# Mutating a nanobody against a halobacterial transcriptional regulator

The starting design is a 122-residue nanobody that sits against a mostly helical surface of a transcriptional regulator from Halobacteria. Every structure and binding effect described here is computed rather than measured.

Target: MDSDAERTLLAVLRDREATTVTTLAETLDAHPITIDRRCYELQRDGYIRQPSKGVYAITDAGEDRLETHVNEG

Starting nanobody: DVQLVESGGGSVQAGGSLRLSCAASGRTSSINAMAWFRQAPGKEREFVVAILLSARVASYADSVKGRFTISVDNAKDTVYLQMNSLKPEDTAVYYCAAAEFFSRKSSGYGYWGLGTQVTVSS

Structure prediction before any mutation:
Amino acid sequence: MDSDAERTLLAVLRDREATTVTTLAETLDAHPITIDRRCYELQRDGYIRQPSKGVYAITDAGEDRLETHVNEG
Amino acid sequence: DVQLVESGGGSVQAGGSLRLSCAASGRTSSINAMAWFRQAPGKEREFVVAILLSARVASYADSVKGRFTISVDNAKDTVYLQMNSLKPEDTAVYYCAAAEFFSRKSSGYGYWGLGTQVTVSS
């Protein structure tokens, strides 16, 4: 997942409470399969968590990661 | 409520540049996303770019990435769209949009400007 896609997804998750794959797909105008893949990668890296099936939320590590993106750019 | 006024549109030759502005006024305290959409004659309105103001994170359509840059003033009342390396395909009415939440879809935005025409001739 490229840096822009990661930054955008983390920013949207920070801006919302727990959010579904369907909502993320609509928000980012992307196929749900693409959102699933991106969320899997972010969860693997500890930047997001899944409090319930198909629902994602940003972690403290994800918020720190997002701040690094904003400061670089 | 919220009013959006675009400016900066005009005619240029291919390869040229334009800078669009969108000034927001009224009850803007709840606005946290601003975007540009465009519509060419006979086509559906298409996404160009949106910025999530709190994070200062922008997301661009693939067709404009690397050529267009969105920016925002310190008060976050005005957004700018710097359009470089313009192509005839960029010819459209450009609309500013605003909402509480970021979206890449036009249906995500509740406030809209009247649009500004950009014409790029070959």

Residues are numbered sequentially along each chain, not by an antibody scheme. In CDR1, Asn32 hydrogen-bonds to the target's Asp15. In CDR2, Leu52 rests on the target's Ala11 and Asp15, and Val57 on its Arg7 and Ala11.

CDR3 supplies the rest: Phe101 lies against the target's Arg16, Phe102 against Thr8 and Val12, and Lys105 against Glu26 and Asp29. The binder's Arg104 pairs backbone to backbone with the target's Thr27, and both touches Leu28 and hydrogen-bonds to its backbone. This design is the first lead, and each round mutates the current lead.

## Round 1: L52I/F102D

Under L52I/F102D, interaction with the target is predicted to be strongly disfavoured. The variant cannot be placed reliably, so its contacts are unknown. Aspartate puts a charge where Phe102 covered the target's Thr8 and Val12, a likely cost, though CDR2's Ile52 may also fit poorly.

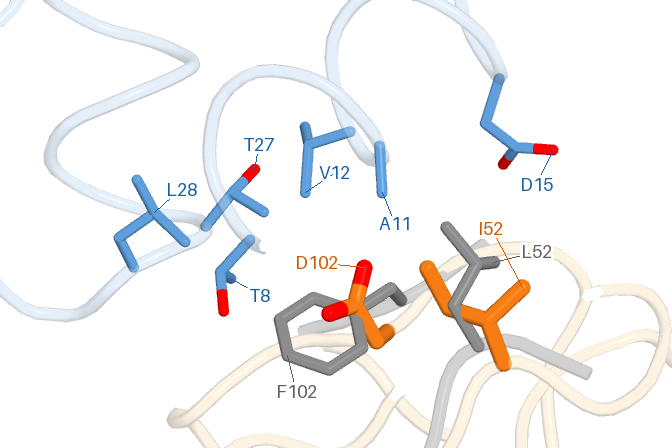
L52I/F102D overlaid on the earlier pose near target Thr8, Ala11, Val12 and Asp15, with old side chains gray, new ones orange and target residues blue. In every panel, a dashed line is a polar contact in that particular model; a bond that most other predictions lack is treated as absent in the text.

## Round 2: S59Q

With S59Q installed, the nanobody is expected to be an inferior binder. Ser59 in CDR2 only grazes the target's Thr8, and the glutamine variant has no dependable pose. The longer side chain may lack room, but the contacts do not settle this.

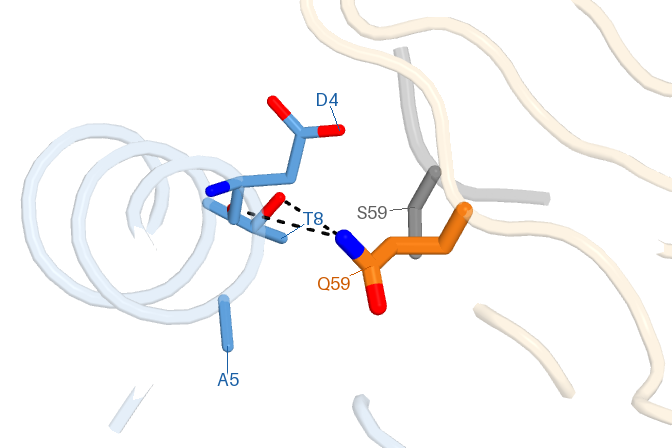
S59Q beside target Asp4, Ala5 and Thr8.

## Round 3: V57Q/R104H

V57Q/R104H is predicted to lower affinity sharply, and no trustworthy pose emerges. Glutamine brings a polar group to Val57's seat on the target's Arg7 and Ala11, while histidine shortens the residue lying along its Leu28. Either could be responsible.

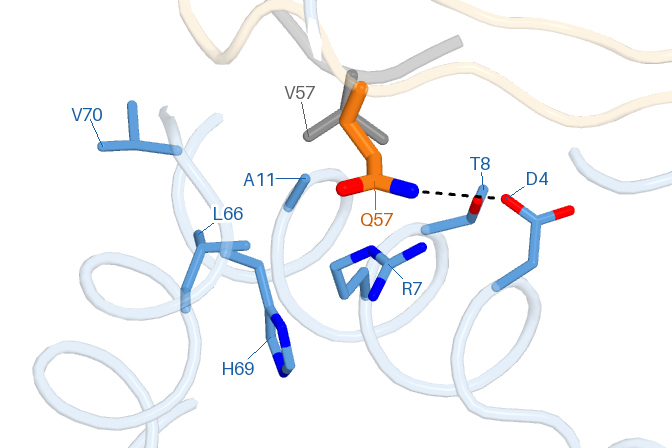
V57Q among target Arg7, Thr8, Ala11 and Leu66.

## Round 4: K105R

The K105R variant's modelled grip is tighter than before. Arginine keeps lysine's packing on the target's Glu26 and Asp29, and adds a salt bridge to Asp29 and a hydrogen bond to the Glu26 backbone. Its broad guanidinium group probably reaches both partners more easily. This becomes the current lead.

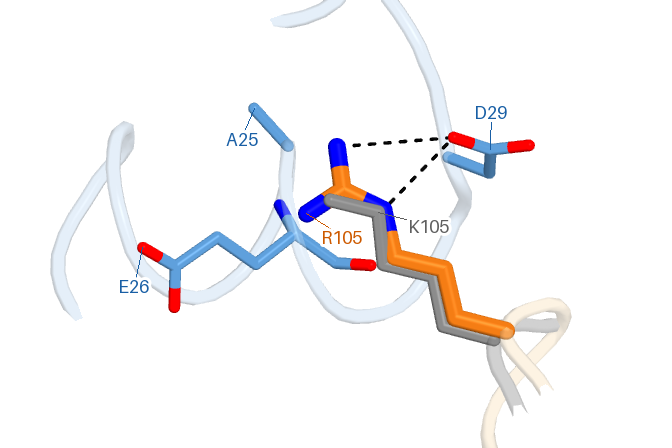
K105R with target Ala25, Glu26 and Asp29.

## Round 5: F101R/S103Y

Once F101R/S103Y is in the sequence, predicted affinity is higher. In CDR3, Ser103 hardly reached the target's Glu26 and Thr27, whereas Tyr103 lies on Thr27 and hydrogen-bonds to Arg16. Arg101 keeps phenylalanine's contact with Arg16, despite bringing like charges together, and the binder's Arg105 loses its bond to the Glu26 backbone. Tyrosine's reach is a plausible explanation, but neither mutation is tested alone. Both carry forward.

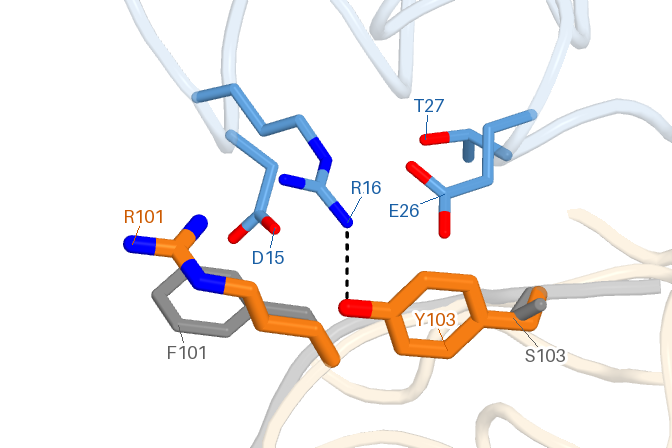
F101R/S103Y near target Asp15, Arg16, Glu26 and Thr27.

## Round 6: A55W

Under A55W, the predicted interaction is essentially unaffected. Ala55 in CDR2 just brushes the target's Ala11 and Arg14, while tryptophan spreads over Arg14, Leu66 and Glu67. There is apparently room for bulk, but the extra contact brings no clear benefit, so the lead keeps alanine.

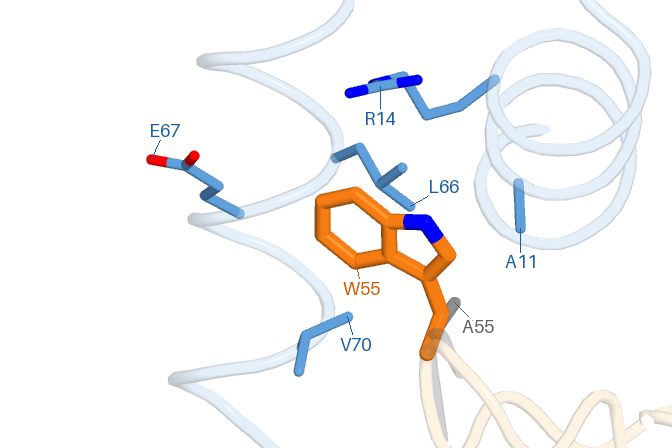
A55W against target Arg14, Leu66 and Glu67.

## Round 7: V57T/R101D

With V57T/R101D installed, the nanobody is predicted to be a far inferior binder, with no reliable pose. Threonine keeps valine's shape but adds a hydroxyl near the target's Ala11. Aspartate might seem a natural partner for the target's Arg16, yet Asp15 next door could repel it. The two effects cannot be separated.

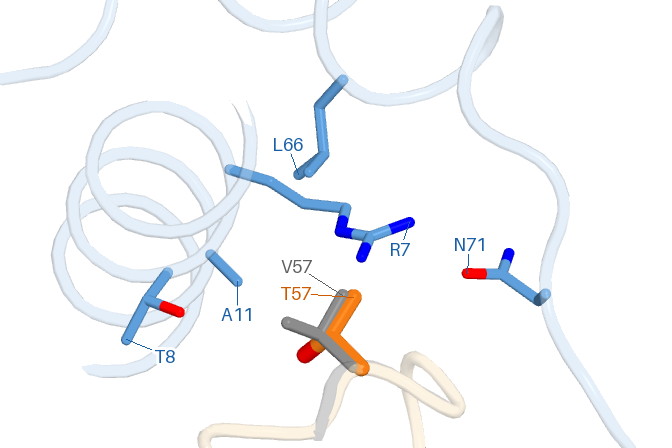
V57T overlaid on the earlier pose near target Arg7, Thr8 and Ala11.

## Round 8: L52F/A55M

L52F/A55M is computed to enhance affinity. Phe52 retains the target's Ala11 and Asp15 and also reaches Val12, while Met55 settles onto Ala11, Arg14 and Asp15. The larger hydrophobic side chains probably cover this helix more completely.

Elsewhere, the binder's Ser59 gains a hydrogen bond to the target's Thr8 and framework Lys65 meets Asp4, though Asn32 loses its bond to Asp15. The variant becomes the current lead.

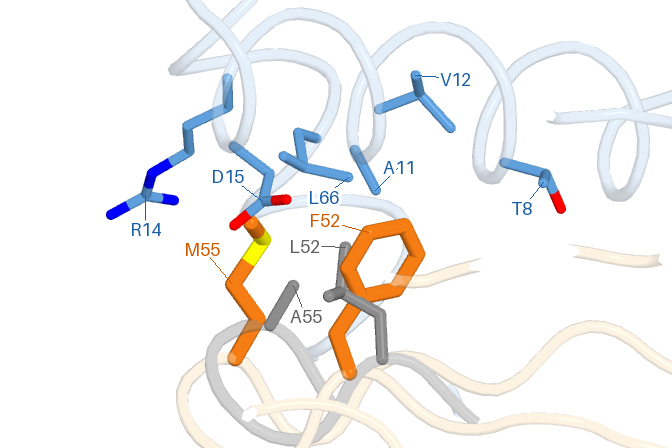
L52F/A55M over target Ala11, Val12, Arg14 and Asp15.

## Round 9: F52L/F102L

The F52L/F102L variant's predicted grip is looser than before. Leu52 no longer reaches the target's Val12, and Leu102 leaves Thr8 and only skims Val12, Arg16 and Thr27. Both rings covering Val12 are gone, which suggests that hydrophobicity needs enough size behind it here.

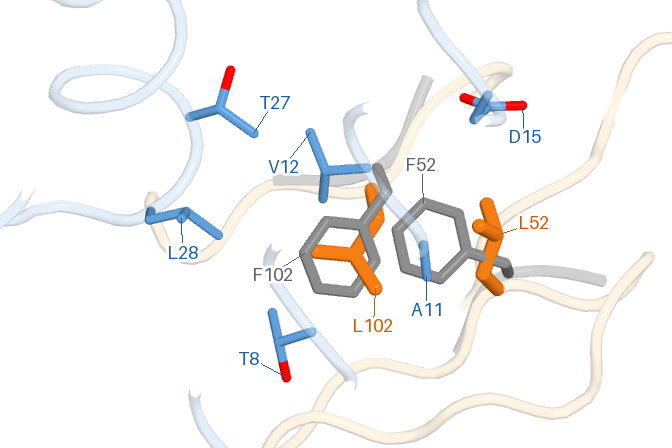
F52L/F102L around target Thr8, Ala11, Val12 and Thr27.

## Round 10: F52L/Y103T

Once F52L/Y103T is in the sequence, computed affinity is lower. Leu52 again misses the target's Val12. Thr103 stays on Thr27 but trades tyrosine's hydrogen bond to Arg16 for one to the Thr27 backbone. The binder's Ser59 leaves Thr8, and Met55 shifts from Asp15 toward Leu66. Asn32 regains its bond to Asp15, apparently without making up the difference.

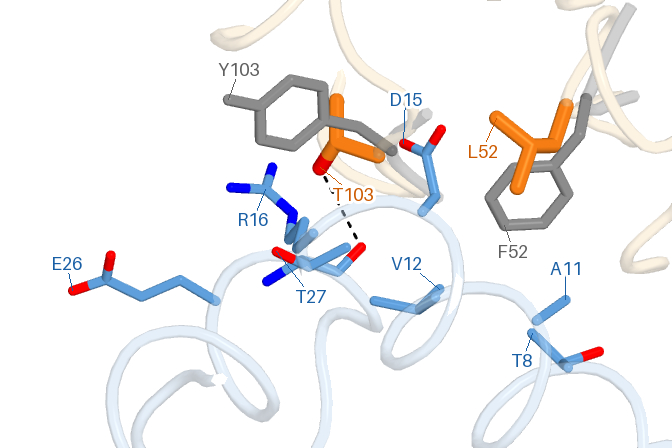
F52L/Y103T near target Val12, Asp15, Arg16 and Thr27.

## Round 11: R104H/R105T

Under R104H/R105T, binding is predicted to be heavily disfavoured. His104 preserves arginine's contacts with the target's Thr27 and Leu28. Thr105 merely touches Asp29, giving up that salt bridge and the Glu26 backbone bond, which the current lead has recovered. The visible losses are at 105, but removing two positive charges facing an acidic target may matter too.

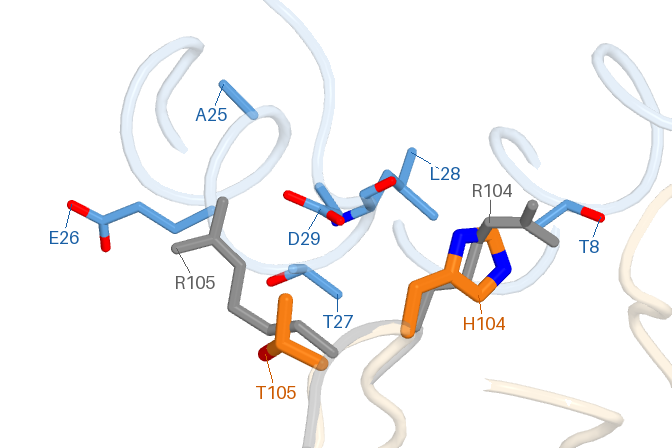
R104H/R105T along target Glu26, Thr27, Leu28 and Asp29.

## Round 12: F102K/R104G

With F102K/R104G installed, the nanobody is expected to be a much poorer binder, and its placement is uncertain. Lysine replaces the ring on the target's Thr8 and Val12 with a charged chain. Glycine removes the side chain against Leu28 and may make CDR3 too flexible.

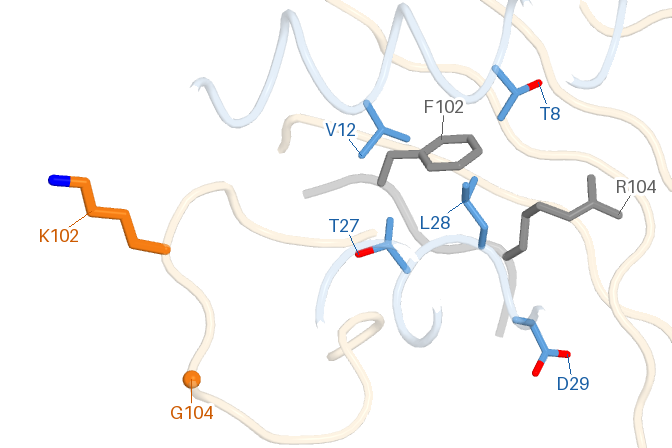
F102K/R104G overlaid on the earlier pose near target Thr8, Val12, Thr27 and Leu28.

## Round 13: F102V/Y103T

F102V/Y103T is predicted to be strongly affinity-lowering, with no credible pose. Two neighbouring CDR3 rings become short, branched residues. Valine probably cannot span the target's Thr8 and Val12, and threonine has already failed to reach Arg16.

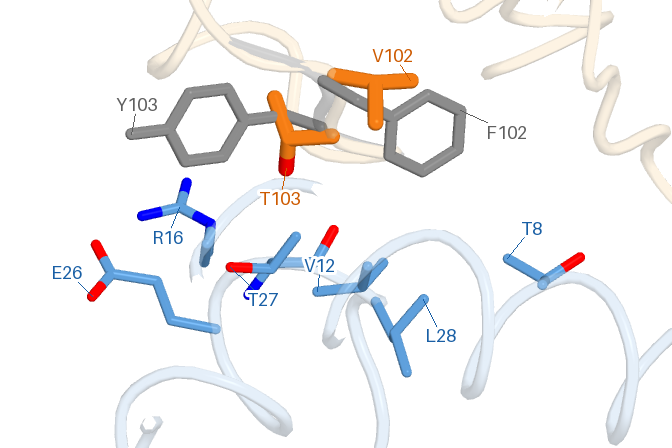
F102V/Y103T overlaid on the earlier pose near target Thr8, Val12, Arg16 and Thr27.

## Round 14: F52Y/S59T

The F52Y/S59T variant's modelled grip is far looser than before. Tyr52 still covers the target's Ala11, Val12 and Asp15, and Thr59 still hydrogen-bonds to Thr8. However, the binder's Ala58 loses a backbone hydrogen bond to Arg7, and Tyr103 comes off Thr27. The added hydroxyl or methyl may nudge the pose, but the contacts hardly explain so large a drop.

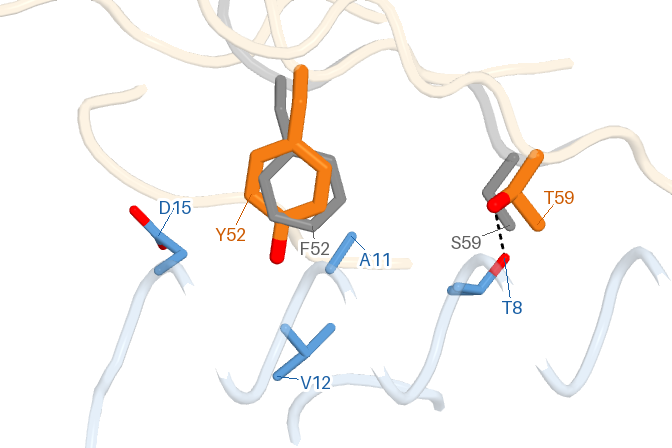
F52Y/S59T beside target Thr8, Ala11, Val12 and Asp15.

## Round 15: V57I/R105S

Once V57I/R105S is in the sequence, predicted affinity is about unchanged, and the lead stands. Ile57 keeps the target's Arg7 and Ala11 and extends to Leu66 and Val70. Ser105 touches Asp29 but loses the salt bridge and the Glu26 contacts. A gain may be cancelling a loss, or both may be small. Either way, losing Arg105 alone seems unlikely to explain round 11.

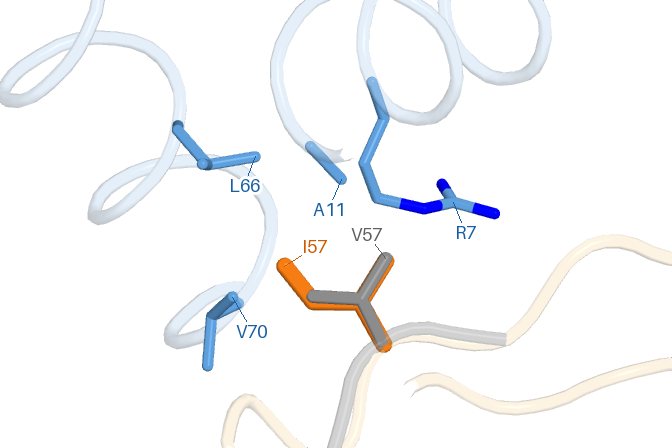
V57I with target Arg7, Ala11, Leu66 and Val70.

## Round 16: F52L/V57I

Under F52L/V57I, the computed interaction is disfavoured. Ile57 again reaches the target's Leu66 and Val70, but Leu52 loses Val12. The binder's Ser59 and Lys65 part from Thr8 and Asp4, while Asn32 recovers Asp15. All three variants restoring Leu52 fare worse, which points to phenylalanine's value without isolating it.

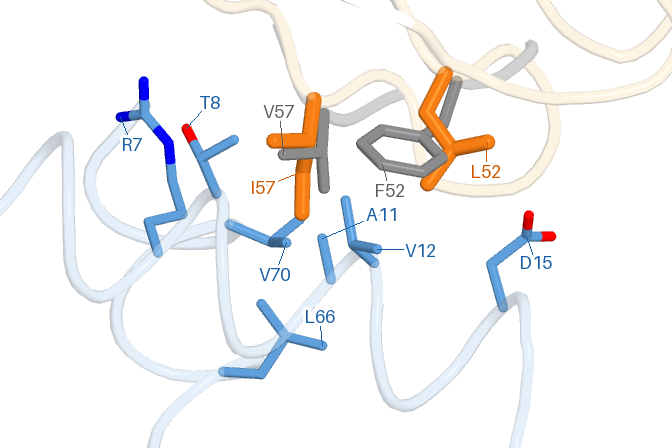
F52L/V57I near target Ala11, Val12, Leu66 and Val70.

## Round 17: M55K/R101H

With M55K/R101H installed, the nanobody is predicted to bind far more weakly. Lys55 forms a salt bridge with the target's Glu67, but abandons methionine's packing and sits near the positive Arg14. His101 stays on Arg16 but has only a hydrogen bond to Asp15, where the lead's Arg101 makes a salt bridge. The binder also loses Ser59's bond to Thr8 and its packing on Asp4 and Thr27 through Lys65 and Tyr103, suggesting a wider disturbance.

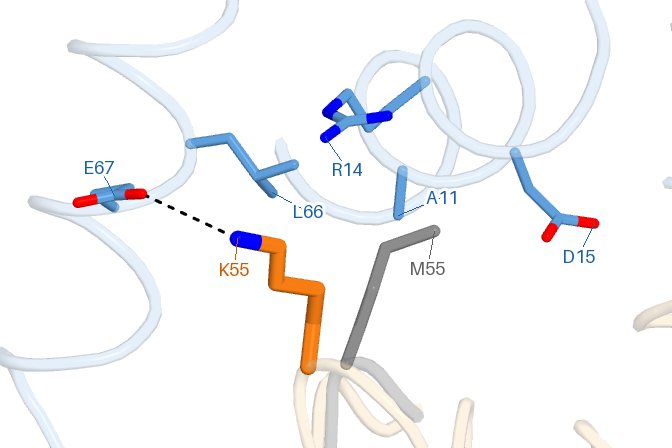
M55K near target Arg14, Asp15 and Glu67.

## What this target wants

The best design is the round 8 lead, L52F/A55M/F101R/S103Y/K105R. It has a confidently modelled interface and is predicted to bind far better than the start.

Final nanobody: DVQLVESGGGSVQAGGSLRLSCAASGRTSSINAMAWFRQAPGKEREFVVAIFLSMRVASYADSVKGRFTISVDNAKDTVYLQMNSLKPEDTAVYYCAAAERFYRRSSGYGYWGLGTQVTVSS

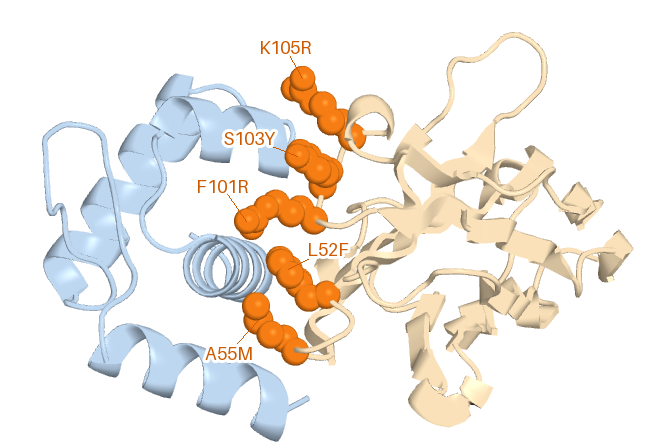
The final complex, with the target pale blue, the binder pale orange and side chains that differ from the start as orange spheres.

The predictions favour hydrophobic cover over the target's Thr8, Ala11 and Val12: phenylalanine at binder positions 52 and 102, methionine at 55, and valine or perhaps isoleucine at 57. Beside these, a small serine at 59 bonds to Thr8, the Ala58 backbone to Arg7, and Lys65 pairs with Asp4.

In CDR3, they favour arginine at 101 and 105, facing the target's Asp15 and Asp29, although the loss of Arg105 is tolerated alongside Ile57. Tyrosine at 103 links Arg16 and Thr27, and Arg104 holds the backbone of Thr27 and Leu28.

The models argue against shrinking or charging position 102, adding polar groups at 52 or 57, enlarging 59, placing lysine at 55, and replacing Arg101 or Arg104. Most of these warnings come from paired mutations, so the cost of each change on its own remains uncertain.